# Antibody variants against the Smr domain-containing protein from Lentisphaerota

Target, the Smr domain-containing protein: MSSKKNKKVMYHYDMELDLHGCNAEDAIVLLDRTILANENSSIMVIHGKGSGILRRAVRDFLKGNRFVRDVHYGEDINIIGADGITVVYTL

Starting Fv, with heavy (H:) and light (L:) chains each numbered sequentially: VH: EVQLVQSGAEVKKPGSSVKVSCKASGGIFSLFYISWVRQAPGQGLEWMGGINLFTGAANYAQKFQGRVTITADESTSTAYMELSSLRSEDTAVYYCARKDVIGRPYFKSWGQGTLVTVSS VL: NFMLTQPHSVSESPGKTVTISCTRSSGSIEDIFLYWYQQRPGSAPTTVIYRFIFRPSGVPDRFSGSIDSSSNSASLTISGLKTEDEADYYCQSYEIDTGYQVFGGGTKLTVL

All structures and binding effects described here were predicted by computation, not measured in a laboratory.

1. The L:F52K mutant was compared with the starting design, the first template, and its predicted binding was far worse. In CDR-L2, L:Phe52 had rested against the target's Met10 and Ile80. The mutant could not be placed reliably, so its contacts were unknown, but a charged lysine was probably a poor partner for those nonpolar side chains.

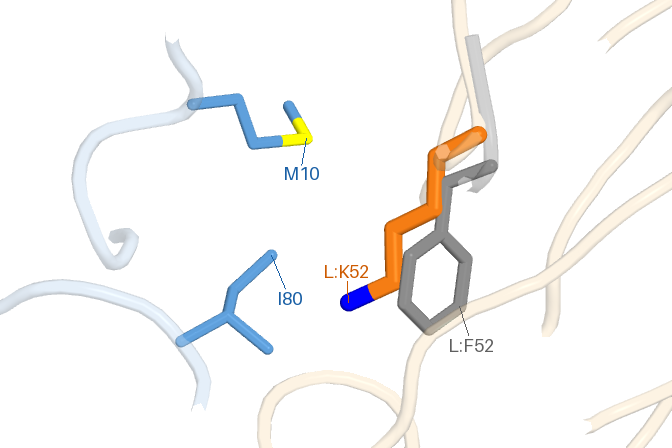
L:F52K beside target Met10 and Ile80, with the old side chain in gray, the new one in orange and target residues in blue. Each close-up shows one of several predicted models, with close polar atoms joined by dashes; some don't hold up in repeat predictions, and the text doesn't count them.

2. With L:D97L applied, binding was expected to weaken. In CDR-L3, L:Asp97 had hydrogen-bonded to the backbone of target Lys49 and, through its own backbone, to target His20. Leucine lay against target Gly48 and Lys49 but made neither bond, and neighboring L:Ile96 also lost its bond to His20. Nonpolar contact apparently could not replace this polar anchoring.

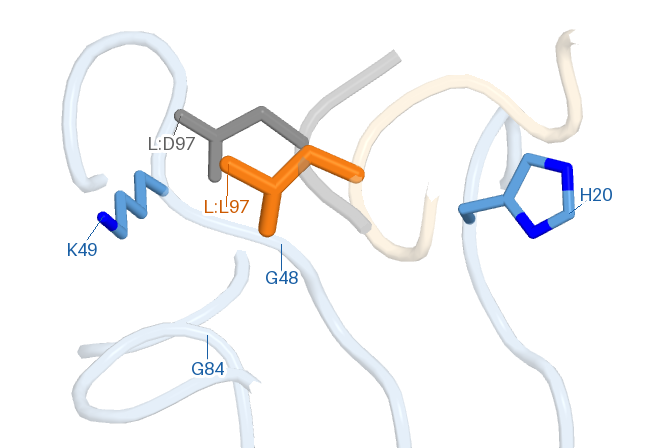
L:D97L with target His20, Gly48, Lys49 and Gly84.

3. For H:P105S, predicted binding strength grew greatly, and the mutant became the template. Like the proline, this CDR-H3 serine sat against target Glu16, but its backbone also formed a hydrogen bond to that residue. Proline has no amide hydrogen to donate, so freeing the backbone plausibly mattered more than adding a hydroxyl. Elsewhere, H:Ile102 reached target Thr34, while L:Phe52 lost touch with target Ile80.

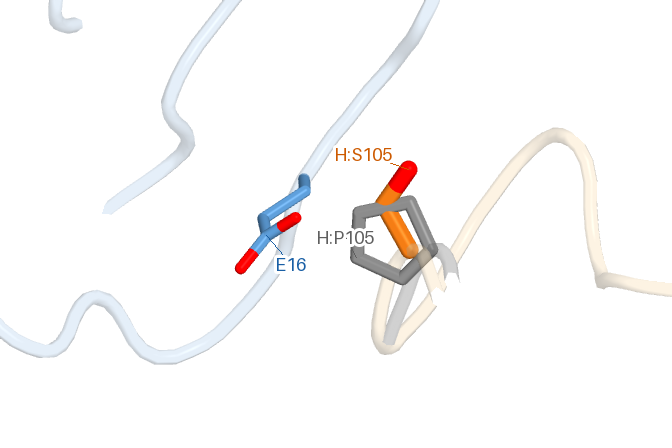
H:P105S next to target Glu16.

4. Placed in the template, H:V101I appeared favorable to modelled binding and was carried forward. Both residues made the same backbone-to-backbone hydrogen bond from CDR-H3 to target Asp18, and L:Phe52 regained its contact with target Ile80. The larger side chain picked up no clear partner of its own, so the local contacts did not explain the gain.

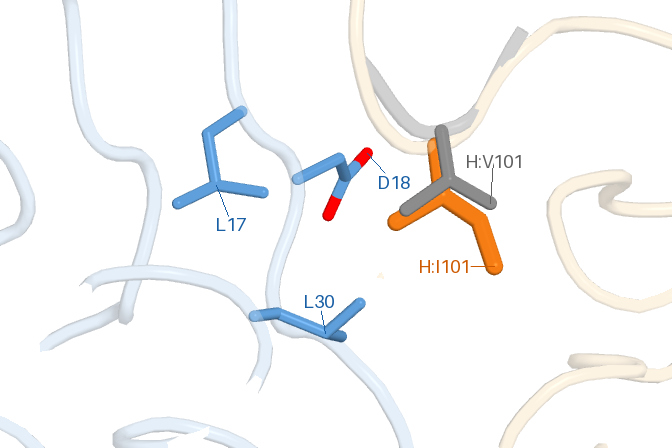
H:V101I with target Leu17, Asp18 and Leu30.

5. The binder bearing L:Y94S was predicted to engage the target about as tightly as the template, which was kept. In CDR-L3, L:Tyr94 had touched and hydrogen-bonded to target Asp18 and His20, whereas serine made no lasting contact. A few interactions elsewhere also disappeared. Although well connected, the tyrosine seemed dispensable.

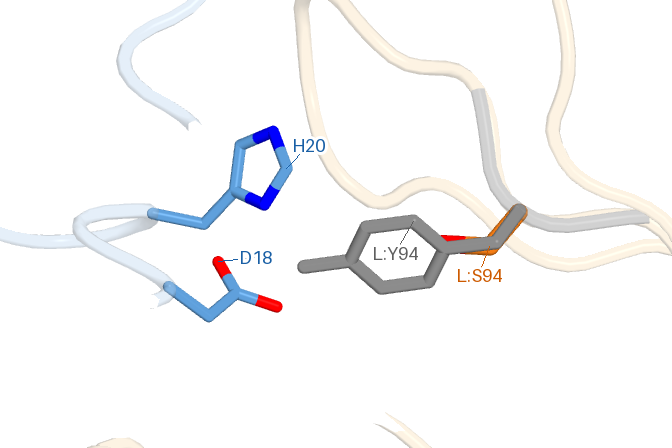
L:Y94S near target Asp18 and His20.

6. For the L:I96S mutant, computed binding was far weaker than the template's. In CDR-L3, L:Ile96 had nestled against target Ile80, Gly81 and Gly84, with its backbone bonded to target His20. Serine met target Lys49 instead, and H:Asn52 and H:Thr55 lost their bonds to the target backbone at His20 and Gly21. New heavy-chain contacts appeared elsewhere, suggesting that the whole binder had shifted without its hydrophobic anchor.

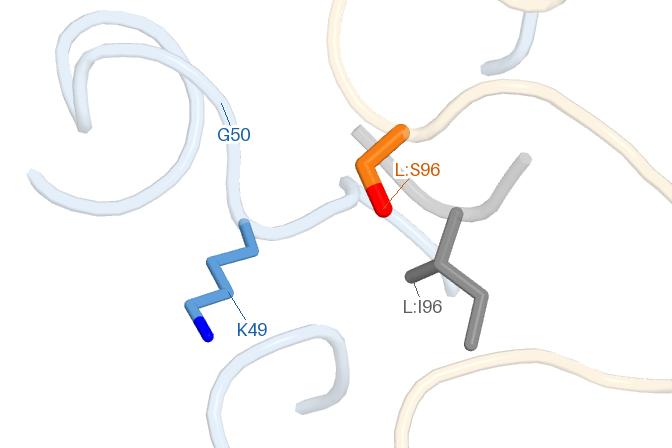
L:I96S with target Lys49 and Gly50, the old binder overlaid on the new pose.

7. The H:R104S mutant was set against the template, and its predicted binding was judged about equivalent. From CDR-H3, H:Arg104 had hydrogen-bonded to target His12 and the backbone of target Tyr13 and Asp14, while serine only grazed target Glu16. Those bonds may barely have repaid the cost of ordering and desolvating a long, charged side chain. The template was unchanged.

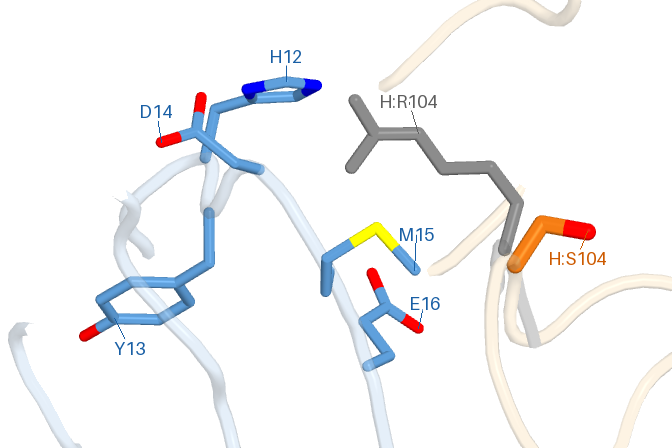
H:R104S along the target stretch from His12 to Glu16.

8. When L:D97Y was applied, the predicted hold on the target weakened. Tyrosine stayed against target Lys49 and found a hydrogen bond to target Asp83, but gave up the aspartate's bond to the Lys49 backbone. Bonds from H:Thr55 to target Gly21 and from L:Gly99 to target His20 were also lost. As with leucine, a bulkier residue seemed to suit this site less than a short hydrogen-bond acceptor.

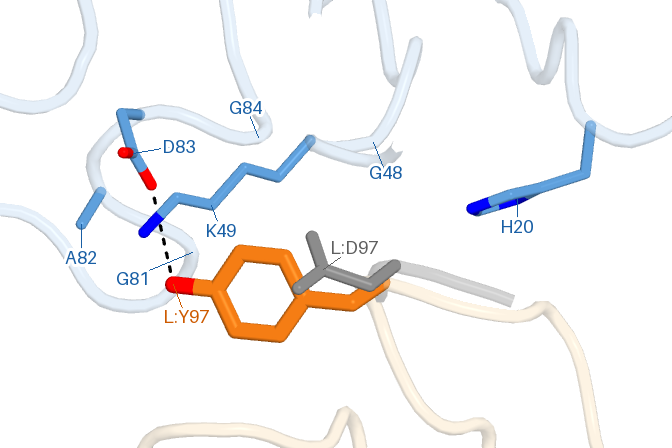
L:D97Y among target residues including His20, Lys49 and Asp83.

9. For L:R51Y/L:F54Y/L:T98A, modelled binding strength shrank sharply. In CDR-L2, L:Arg51 had formed a salt bridge with target Glu16 and a hydrogen bond to the backbone of target Tyr11; tyrosine retained only the contact with target Met44. L:Tyr54 merely skimmed target Met10, Tyr11 and His12, where phenylalanine had sat closely. In CDR-L3, L:Ala98 was as marginal to target His20 as the threonine had been. Both CDR-L2 mutations were plausible causes, but this mutant could not apportion the loss.

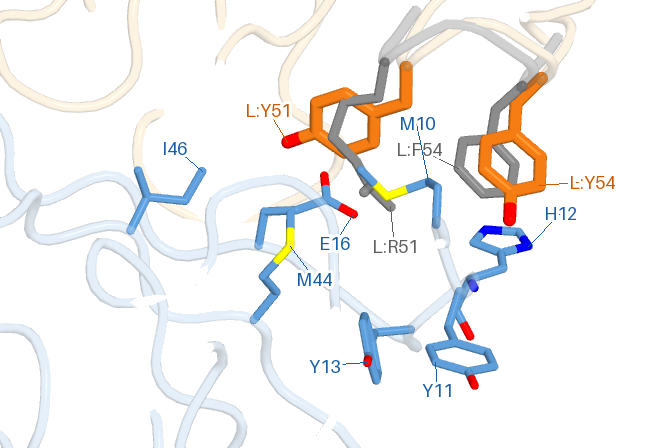
L:R51Y/L:F54Y with target residues including Met10, Tyr11, His12, Glu16 and Met44.

10. In the predictions, H:R104I/L:I32L/L:Q101I seemed favorable to binding, and all three mutations entered the template. H:Ile104 exchanged the arginine's hydrogen bonds for packing against target Glu16. L:Leu32 in CDR-L1 only brushed target Ile80, and L:Ile101 in CDR-L3 had no consistent target partner, much like their predecessors. Meanwhile, L:Arg51 shifted its packing from target Glu16 to Tyr13. These contacts neither accounted clearly for the gain nor singled out one mutation.

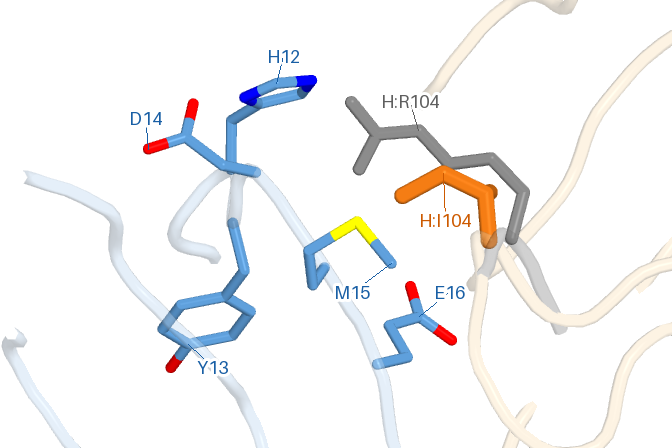
H:R104I beside target residues His12 through Glu16.

11. The binder bearing L:I53Y was expected to engage the target about as tightly as the template, and was not adopted. Either side chain at this CDR-L2 position leaned on target Met10. Changes nearby may have cancelled out: L:Glu30 and L:Asp31 gained polar interactions with target Lys8, while L:Phe52 parted from Met10 and L:Ile96 from target Ile80.

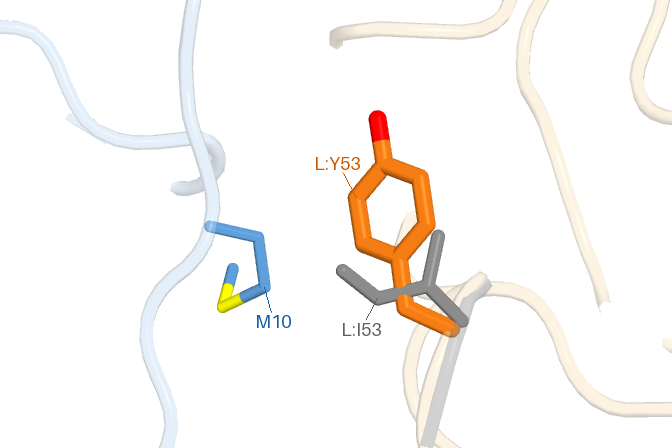
L:I53Y next to target Met10.

12. Assessed alone, L:R51Y gave weaker predicted binding than the template. Tyrosine contacted target Met10, Glu16 and Met44 and even hydrogen-bonded to Glu16, but the salt bridge and the bond to the target Tyr11 backbone were gone. A neutral hydroxyl appeared to be an inadequate substitute for a positive charge facing this carboxylate. The result suggested that L:R51Y had contributed to the larger loss in mutant 9, although the templates differed.

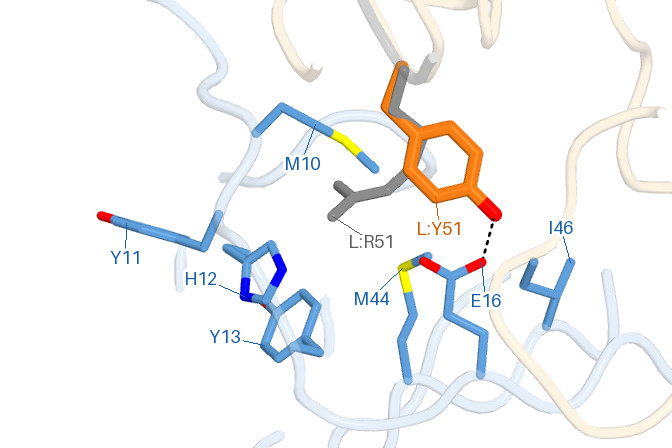
L:R51Y with target residues including Met10, Tyr11, Glu16 and Met44.

13. The L:F54W mutant was weighed against the template, and its computed binding was roughly equivalent. Phenylalanine had covered target Met10, Tyr11 and His12, and tryptophan kept the latter two. L:Arg51 lost its bond to the Tyr11 backbone but settled against target Glu16. This part of CDR-L2 seemed to accept a larger ring without benefiting, and the phenylalanine stayed.

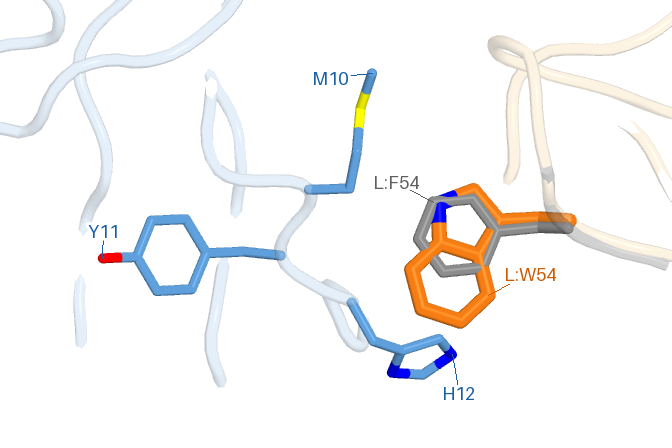
L:F54W alongside target Met10, Tyr11 and His12.

14. With H:Y33L applied, binding was predicted to remain much the same, and the template stood. In CDR-H1, H:Tyr33 had hydrogen-bonded to the target backbone at Asp18 and His20. Leucine lost those bonds but still lay against Asp18, and H:Ile101 gained contact with target Leu30. Either the hydroxyl contributed little or the new packing made up for it.

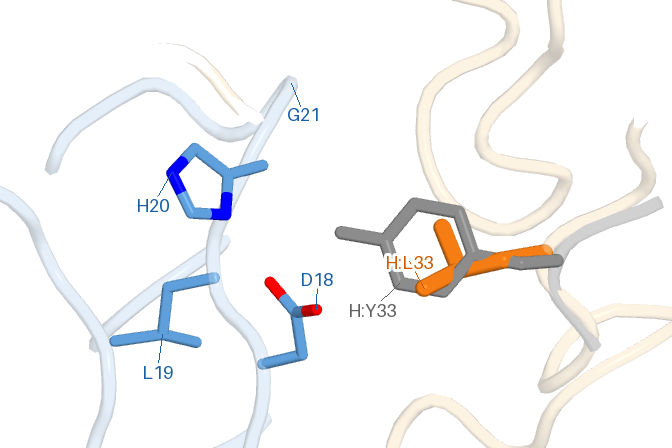
H:Y33L with target Asp18, Leu19, His20 and Gly21.

15. For L:E30M, modelled binding strength persisted at about the template's level, and the mutation was not retained. Glutamate and methionine both reached from CDR-L1 to target Lys8 and Ile80, and L:Ile96 recovered its contact with target Gly84. Despite the nearby lysine, the glutamate had formed no salt bridge, which may explain why its charge was expendable.

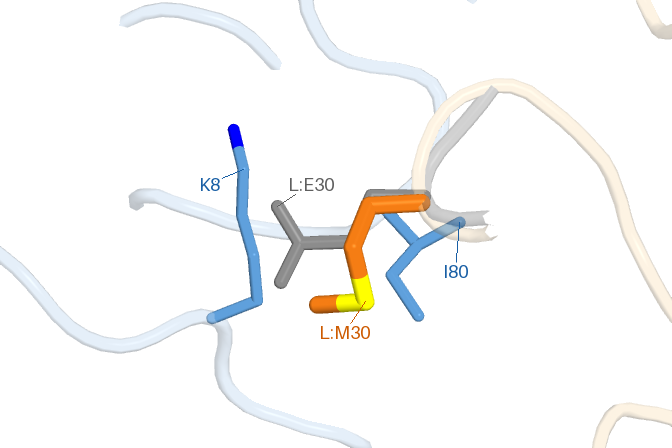
L:E30M near target Lys8 and Ile80.

16. The reversion H:I104R seemed inconsequential for predicted binding, so isoleucine remained. Arginine restored the hydrogen bonds to target His12, Tyr13 and Asp14 and formed a salt bridge with target Glu16, which isoleucine had simply touched. Together with the serine mutant, this marked the position as tolerant. It also suggested that the gain in mutant 10 owed more to L:I32L, L:Q101I or both, though these were never separated.

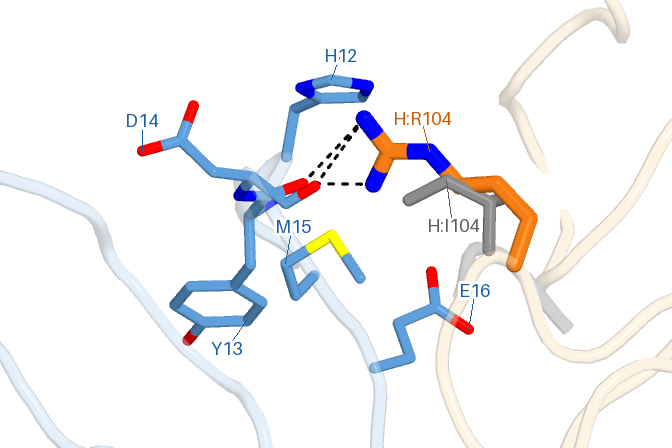
H:I104R with the target segment from His12 to Glu16.

17. When L:Y94N was assessed, its computed binding was on par with that of the template, which was kept. Tyrosine had rested on target Asp18 and hydrogen-bonded to it, whereas asparagine hardly reached it. As with serine, losing the ring and its polar contact appeared to cost little.

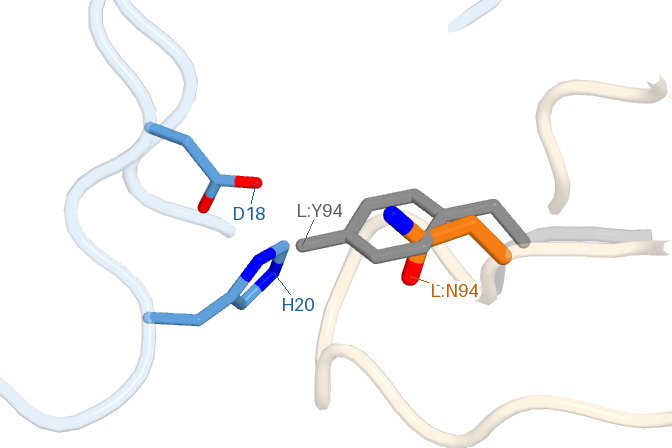
L:Y94N beside target Asp18 and His20.

The best design was mutant 10, which carried H:V101I/H:R104I/H:P105S/L:I32L/L:Q101I relative to the start. Its predicted binding was far better than the starting design's, and its interface was modelled with confidence.

Final sequence: VH: EVQLVQSGAEVKKPGSSVKVSCKASGGIFSLFYISWVRQAPGQGLEWMGGINLFTGAANYAQKFQGRVTITADESTSTAYMELSSLRSEDTAVYYCARKDIIGISYFKSWGQGTLVTVSS VL: NFMLTQPHSVSESPGKTVTISCTRSSGSIEDLFLYWYQQRPGSAPTTVIYRFIFRPSGVPDRFSGSIDSSSNSASLTISGLKTEDEADYYCQSYEIDTGYIVFGGGTKLTVL

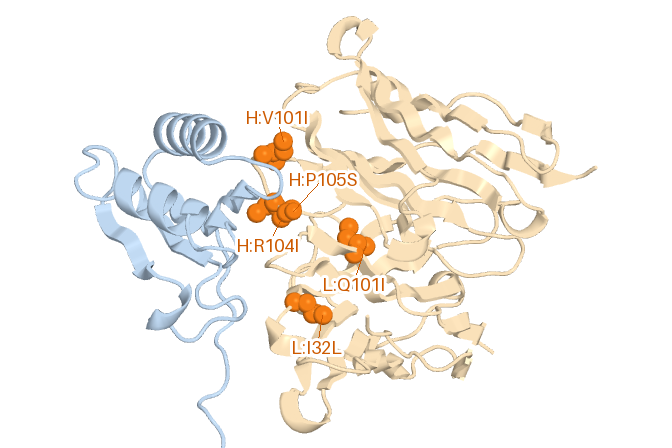
The whole final complex, with the target in pale blue, the binder in pale orange and side chains that differ from the start as orange spheres.

The predictions favored a CDR-H3 that bonded through its backbone to the target strand carrying Glu16 and Asp18, using H:Ile101, H:Gly103 and H:Ser105. Serine was much preferred to proline at H:105, probably for its free amide, and isoleucine was preferred to valine at H:101. CDR-H2 added hydrogen bonds to the target backbone at His20 and Gly21 and laid H:Phe54 on the target helix around Leu30, but its preferences went untested.

On the light chain, the predictions favored a positive charge at L:51 facing target Glu16, a hydrophobic ring at L:52 against target Met10 and Ile80, a branched nonpolar side chain at L:96 against target Ile80 and Gly81, and a short acceptor such as aspartate at L:97 for the target Lys49 backbone. H:33, H:104, L:30, L:53 and L:94 tolerated the replacements tried, even where hydrogen bonds were lost, and L:54 accepted tryptophan. The predictions argued against proline at H:105, trading the L:51 charge for tyrosine, charged or small polar residues in place of the L:52 and L:96 anchors, and bulky replacements at L:97.